The binder covers a surface of a BLUF domain-containing protein where the face of a β-sheet meets neighbouring helices. The patch is largely hydrophobic, with polar and acidic residues around its edge.

Target sequence: MKESLHRLVYVSSACSPMSSSELERLLAGARARNQAQDVTGALLCSGGNFMQVLEGSREAVRSVFERVRRNPAHHQIIELMCEPVQRREFADWSMAFSHASWDKLQQVQQAFKPGHEDGMELLHSFWSGSR

The starting design, an 87-residue minibinder: MSKKKKFKMESEINPDISPELAEEAKKDLEELKEELKEDFENGMSKLMTAIKFFVKLQLIKFKYILKQAKSGEPPKYVIKRISLKLE

This is the structural model for those sequences.
Amino acid sequence: MKESLHRLVYVSSACSPMSSSELERLLAGARARNQAQDVTGALLCSGGNFMQVLEGSREAVRSVFERVRRNPAHHQIIELMCEPVQRREFADWSMAFSHASWDKLQQVQQAFKPGHEDGMELLHSFWSGSR
Amino acid sequence: MSKKKKFKMESEINPDISPELAEEAKKDLEELKEELKEDFENGMSKLMTAIKFFVKLQLIKFKYILKQAKSGEPPKYVIKRISLKLE
């Protein structure tokens, strides 16, 4: 039987500031593992804080999350959700990535305004350079 | 497809910051909580609510870094613990 599609979202903090080379290595490793496990998602980084969205089989997203929990470079790891979903929001990315400055965080707030606009489409533009 | 939505956000302010900043930060976090709760109950998806939570939280953290820097105080993080649960 095929496993149902799940989405796991968590936030975490780095124990110490990450250099650009450390971040590049983290992204490269995560992308390779995600591709191997048919996991897609996005990572948002701001001021040493992370939010990650993972989409894939339940077993695969749990496996990725457990690897993060074992990583001593991260602390205050908080799972926000892990639930079955009908479709991927980040299907085109093994891991979309955005490093959000204060200005970018201000701009992203436009995606949350009430109305008929699809805020998720706007949010995807903030990750568009990371395919 | 009908679901009952539950929203829970809890926070703890760092006890080491000044009482004036702590009171202001508590107010900002209560306002964020109410805003997210209203959005979620009015149909915002769990994913969008989680993203908004993270973004707005980082903006609050930046505010208090700047306030402490302008006052000449060594900056301390304002939030000790925070959690969000969406059902």

The binder's second helix lies across this patch and holds every position replaced below unless another location is given. All structures and outcomes are computed rather than measured, with the effect of each replacement inferred from how favorable the predicted interface appears.

## Design 1: A50D+F54W

Binder Ala50 grazes the target's sheet, while binder Phe54 rests on target Leu44, Asn49, Phe50 and Met51. Against the target, A50D+F54W makes for a far worse predicted binder, and the starting design is kept. The variant cannot be placed reliably on the target. A carboxylate facing hydrophobic residues is a plausible cause, although this pair alone cannot assign blame.

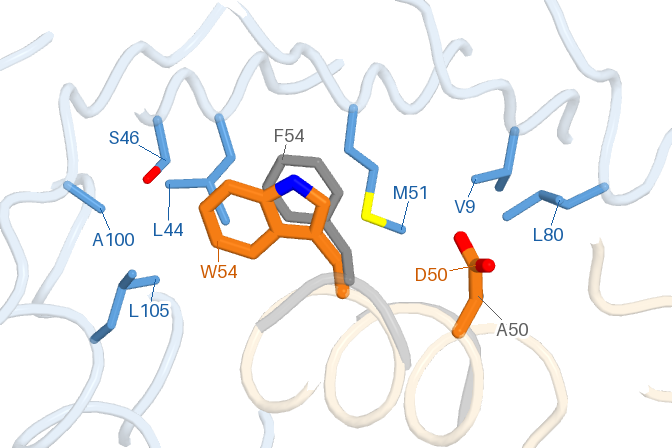
A50D+F54W laid onto the earlier pose near target Leu44, Met51 and Leu80, with old side chains gray, new ones orange and target residues blue. Throughout, dashed lines are the polar contacts of just the one model drawn; only those that persist from model to model count as bonds in the text.

## Design 2: V55A+K56Y

Binder Val55 sits against target Leu105, Val108 and Phe112, and binder Lys56 hydrogen-bonds to target Gln109. The binder bearing V55A+K56Y is predicted to fall far short of the best design so far. The tyrosine reaches target Gln109 and Phe112, but the alanine retains only target Val108, suggesting that lost hydrophobic packing outweighs the new contacts.

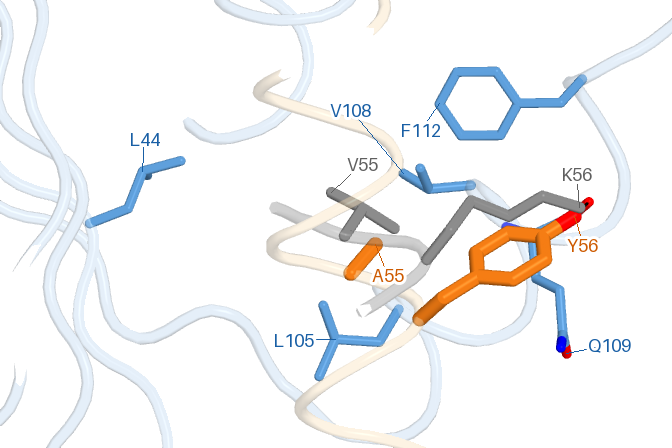
V55A+K56Y with target Leu105, Val108, Gln109 and Phe112.

## Design 3: F54W

Binder Phe54, lying on the target's sheet around Leu44 and Met51, is now replaced alone. With F54W, binding is expected to increase, and the replacement is carried forward. The indole spreads over target Val11, Leu44, Cys45, Ser46, Phe50, Met51 and Ala100, and hydrogen-bonds to the backbone of Phe50. Its broader ring and its NH donor, which phenylalanine lacks, probably explain the gain. This also points to A50D as the liability in the first design.

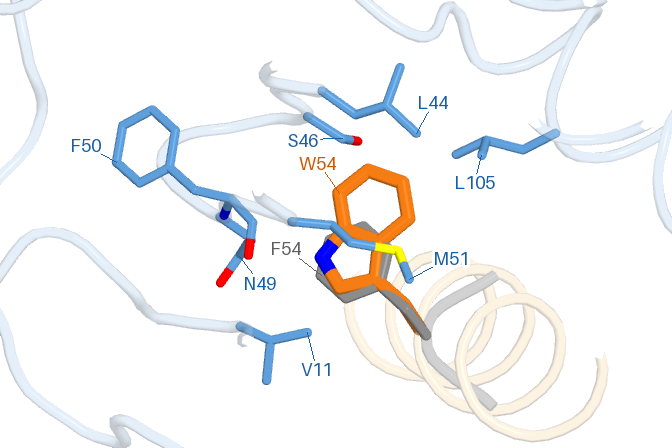
F54W with target Val11, Leu44, Phe50 and Met51.

## Design 4: M48K+K52W

Binder Met48 touches target Phe112, Glu117, Gly119 and Leu122, and binder Lys52 also leans on that phenylalanine. M48K+K52W makes for a worse modelled binder and is set aside. The new lysine forms a salt bridge with target Glu117, and the tryptophan covers target Val108, Gln109, Phe112 and Leu122. These gains may not repay the loss of methionine packing and of the contact between binder Ile51 and target Phe112.

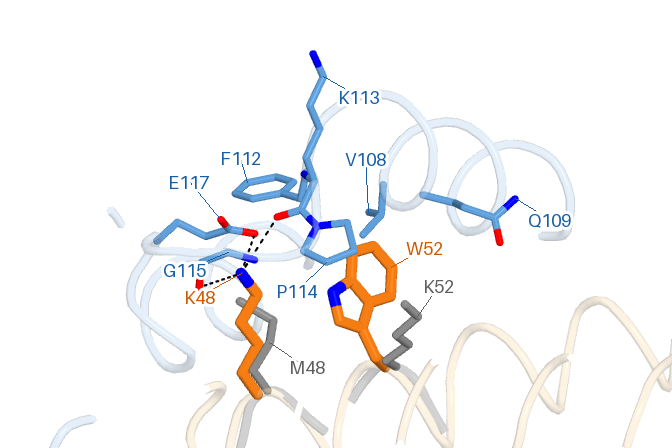
M48K+K52W with target Val108, Phe112, Lys113 and Glu117.

## Design 5: K46Q+L47F

Binder Lys46 lies on target Met81 and pairs with target Glu83, while binder Leu47 meets target Met81, Gly119 and Met120. The binder bearing K46Q+L47F is predicted to underperform the best design so far by a wide margin. The glutamine loses the salt bridge, the phenylalanine reaches target Val9, Val53 and Leu123, and the binder shifts position. Either the missing charge or the added bulk could be responsible.

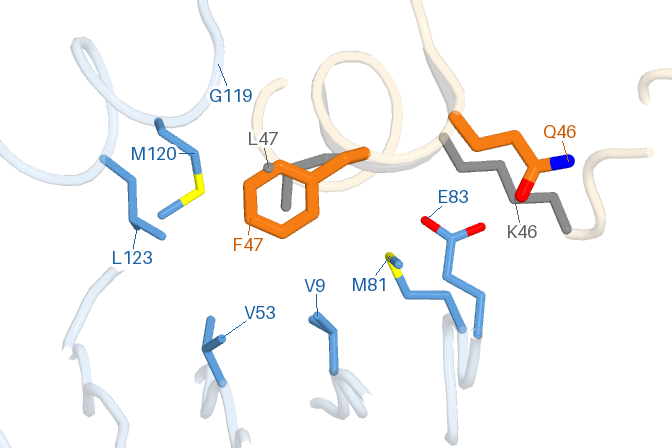
K46Q+L47F with target Val9, Val53, Met81 and Glu83.

## Design 6: K80R

Lys80, on the binder's second strand, makes a backbone hydrogen bond to target Gln76. With K80R, binding is expected to stay about level, so lysine is retained. Arginine makes the same bond, which probably explains the tolerance, since the main chain supplies the contact.

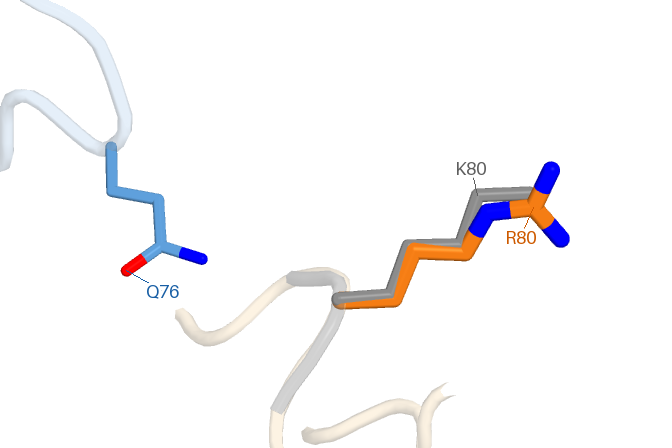
K80R with target Gln76.

## Design 7: F62Y

Binder Phe62 rests against target Trp102. F62Y makes for an essentially unchanged binder in the prediction and is not adopted here. Tyrosine keeps the aromatic contact and adds a hydrogen bond to target Ser46, which may only repay the cost of taking its hydroxyl out of water.

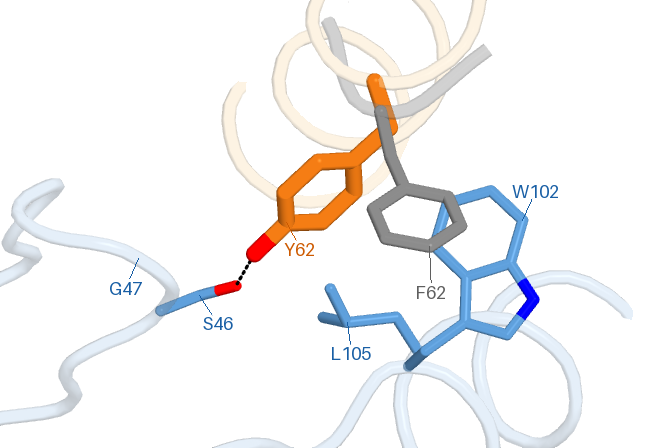
F62Y with target Ser46, Trp102 and Leu105.

## Design 8: I51Y+K80S

Binder Ile51 fits against target Phe112, Gly119 and Leu123, while binder Lys80 bonds through its backbone to target Gln76. The binder bearing I51Y+K80S is computed to perform far below the best design so far. The tyrosine reaches further, to target Leu44, Met51 and Phe126 among others, while the serine scarcely meets target Gln76. A large, polar-tipped ring may strain this hydrophobic site, but the weakened strand contact could also contribute.

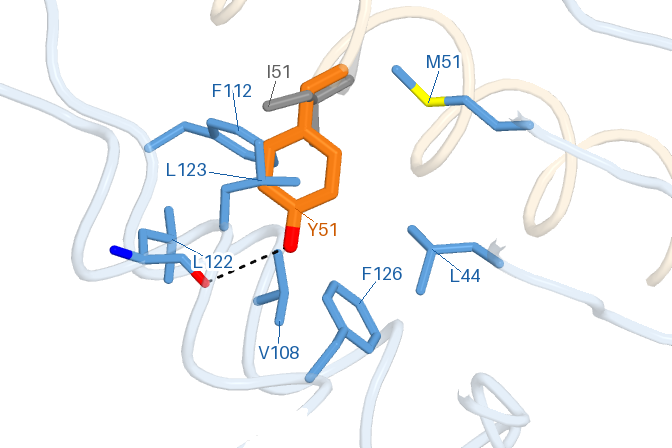
I51Y with target Met51, Phe112, Leu122, Leu123 and Phe126.

## Design 9: K46R+K52P

Binder Lys46 engages target Met81 and Glu83, and binder Lys52 lies along target Phe112. Once K46R+K52P is introduced, binding is expected to decrease relative to the best design so far. Both new residues keep these contacts, but binder Ile51 loses target Phe112 and binder Val55 loses target Val108, while other contacts appear. Proline, lacking a backbone NH, may distort the helix, though its effect is not isolated.

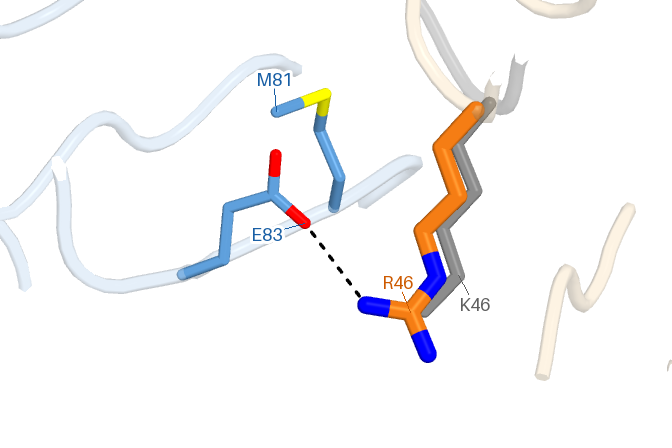
K46R with target Met81 and Glu83.

## Design 10: G43Y+I51Q

Gly43, in a binder loop, just brushes target Glu117, and binder Ile51 sits against target Phe112, Gly119 and Leu123. G43Y+I51Q makes for a much poorer predicted binder. The tyrosine finds target Pro114, the glutamine hydrogen-bonds to the backbone of target Gly119 and Leu123, and the binder moves. An amide may be costly among hydrophobic neighbours, and the loop may also need the flexibility of glycine.

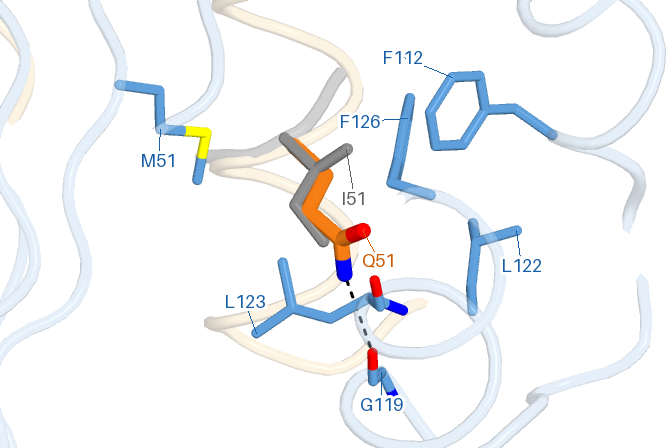
I51Q with target Phe112, Gly119 and Leu123.

## Design 11: K46I+L47Y

Binder Lys46 and Leu47 both touch target Met81, and the lysine pairs with target Glu83. The binder bearing K46I+L47Y is predicted to trail far behind the best design so far. The tyrosine keeps the partners of the leucine, but the isoleucine only skims target Leu80. As with K46Q+L47F, the salt bridge disappears and binder Trp54 loses target Cys45, so lost charge and aromatic bulk both remain candidate causes.

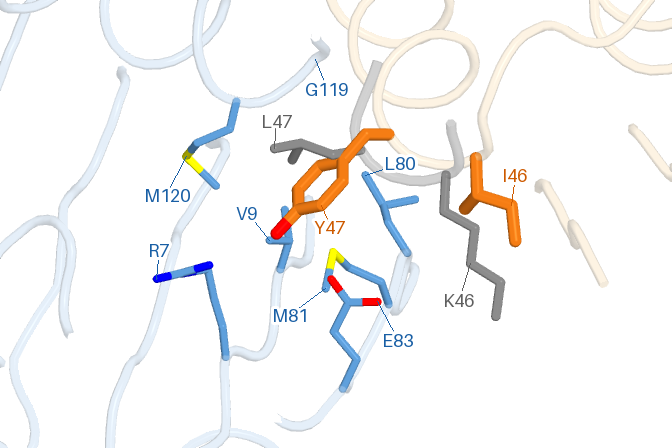
K46I+L47Y with target Leu80, Met81, Glu83 and Met120.

## Design 12: A50F+I51V

Binder Ala50 touches target Leu80, and binder Ile51 meets target Phe112, Gly119 and Leu123. With A50F+I51V, binding is expected to fall sharply relative to the best design so far. The phenylalanine adds target Met81, which binder Lys46 loses, and the valine trades target Gly119 for target Met51. The ring may crowd the sheet, or the shorter valine may fill its site less well.

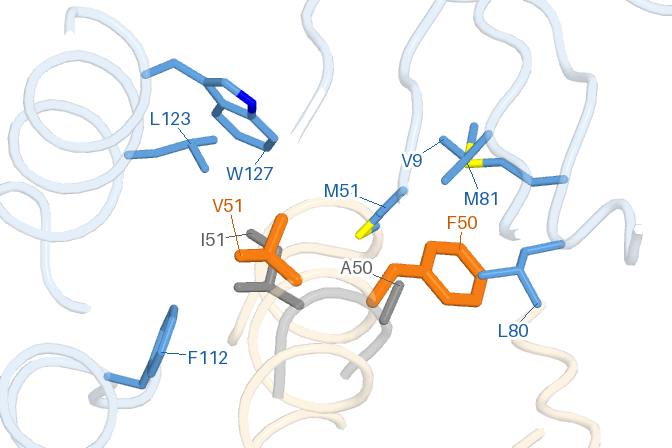
A50F+I51V with target Met51, Leu80, Met81 and Phe112.

## Design 13: F62Y+R81I

Binder Phe62 lies against target Trp102, and Arg81, on the binder's second strand, has only a glancing contact with target Gln76. F62Y+R81I makes for a better predicted binder, and both replacements are carried forward alongside F54W. The tyrosine stays on target Trp102, while the isoleucine settles against target Ile78. Because F62Y alone changes little, this hydrophobic contact probably supplies the gain, either by itself or together with the tyrosine.

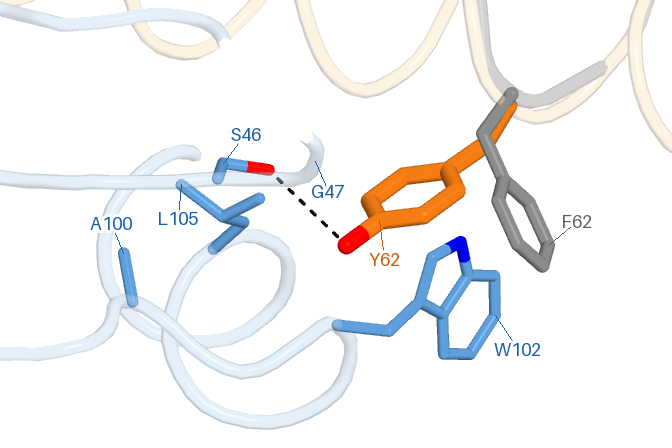
F62Y with target Ser46, Ala100, Trp102 and Leu105.

## Design 14: I82K

Ile82, next along the binder's strand, hardly reaches target Ile78. The binder bearing I82K is predicted to perform like the best design so far, which is kept. The lysine is equally marginal, so this side chain appears to contribute little to the interface.

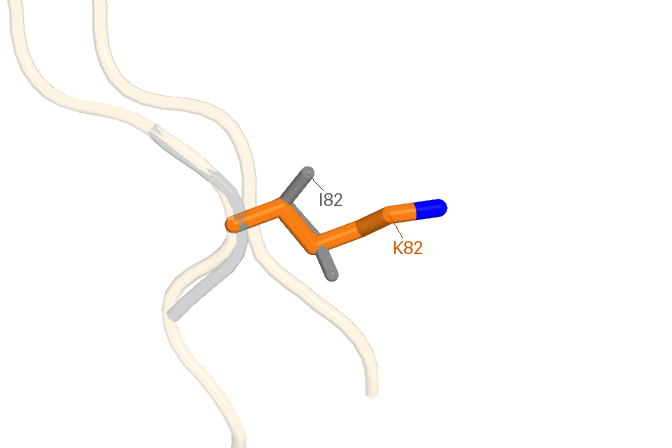
I82K, with no target residue close enough to be drawn.

## Design 15: E87Q

Glu87, in the binder's terminal loop, has no lasting contact with the target. With E87Q, binding is expected to stay about level, and glutamate is retained. Glutamine likewise finds no steady partner, suggesting that the charge here is too remote to matter.

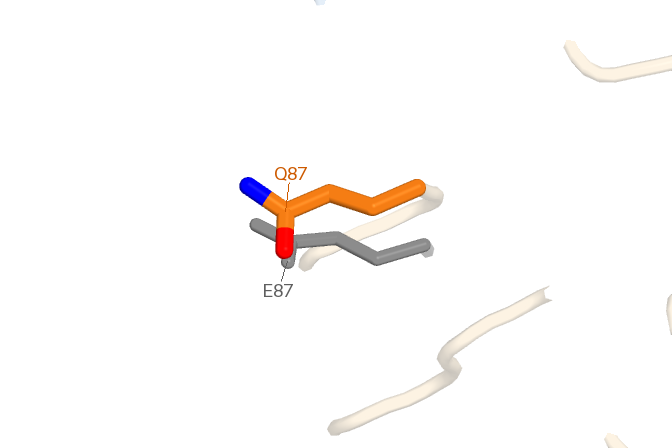
E87Q, with no target residue near enough to appear.

## Design 16: K56N+K61R

Binder Lys56 now only grazes target Gln109 and Phe112, while binder Lys61 hydrogen-bonds to target Asn49. K56N+K61R makes for a binder of about the same predicted strength and is not adopted. The asparagine hydrogen-bonds to target Gln109, and the arginine both bonds to and rests on target Asn49. Competition from water may limit the value of these polar contacts.

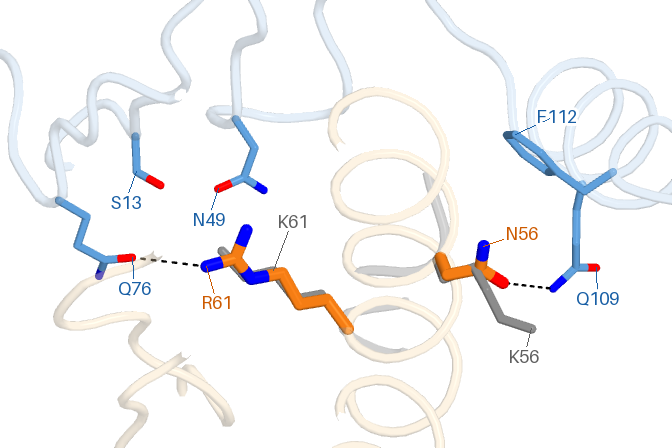
K56N+K61R with target Asn49, Gln109 and Phe112.

## Design 17: Q58D

Binder Gln58 lies against target Ser46 and Asn49, hydrogen-bonding to the latter. The binder bearing Q58D is predicted to perform far worse than the best design so far. No reliable placement emerges, so new contacts cannot be described. Aspartate is shorter, charged and unable to donate a side-chain hydrogen bond, any of which could disrupt this site.

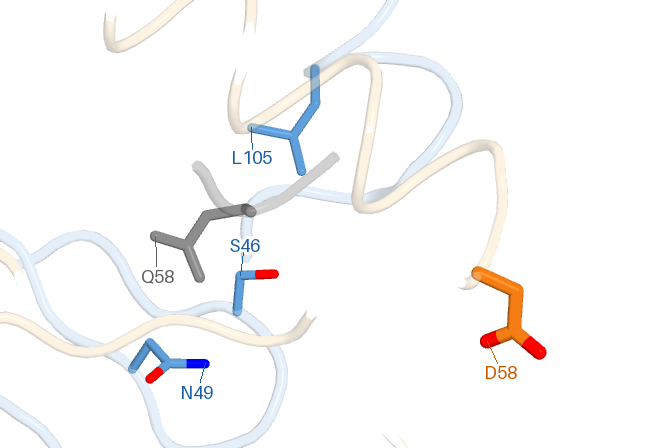
Q58D laid onto the earlier pose, with target Ser46, Asn49 and Leu105.

## What the target favors

The best design overall carries F54W+F62Y+R81I. Its interface is modelled with confidence, and it is predicted to bind far better than the starting design.

Its sequence: MSKKKKFKMESEINPDISPELAEEAKKDLEELKEELKEDFENGMSKLMTAIKFWVKLQLIKYKYILKQAKSGEPPKYVIKIISLKLE

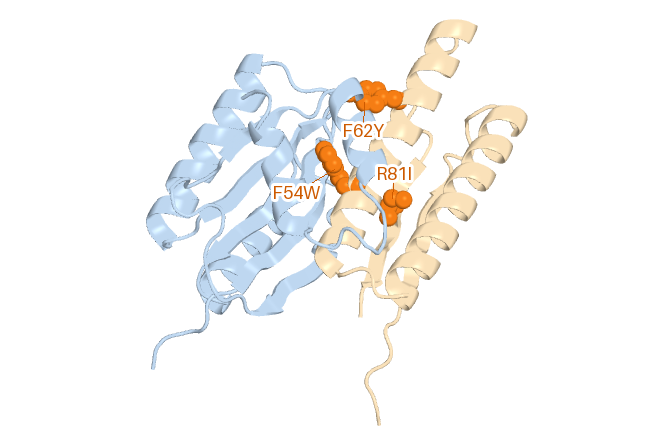
The whole final complex, with the target pale blue, the binder pale orange and the side chains of F54W+F62Y+R81I as orange spheres.

The predictions favor a binder helix with a closely fitted hydrophobic face. The clearest preference is for tryptophan at binder position 54, where it covers the sheet and bonds to the target backbone. Binder Leu47, Met48, Ile51, Val55 and Leu59 supply nonpolar contacts with the target's helical side, and position 62 accepts either phenylalanine or tyrosine against target Trp102. Isoleucine at binder position 81 appears to extend the interface usefully to target Ile78.

Among polar contacts, the predictions favor glutamine at binder position 58 beside target Asn49 and, less certainly, a positive residue at position 46 opposite target Glu83. They argue against aspartate at binder position 58 and probably at 50. On the weaker evidence of paired replacements, they also discourage aromatic rings at binder positions 47, 50 and 51, polar side chains at 48 and 51, alanine at 55 and proline within the helix. Added contacts alone do not improve predicted binding, which seems to depend on side chains that suit their site in both size and polarity.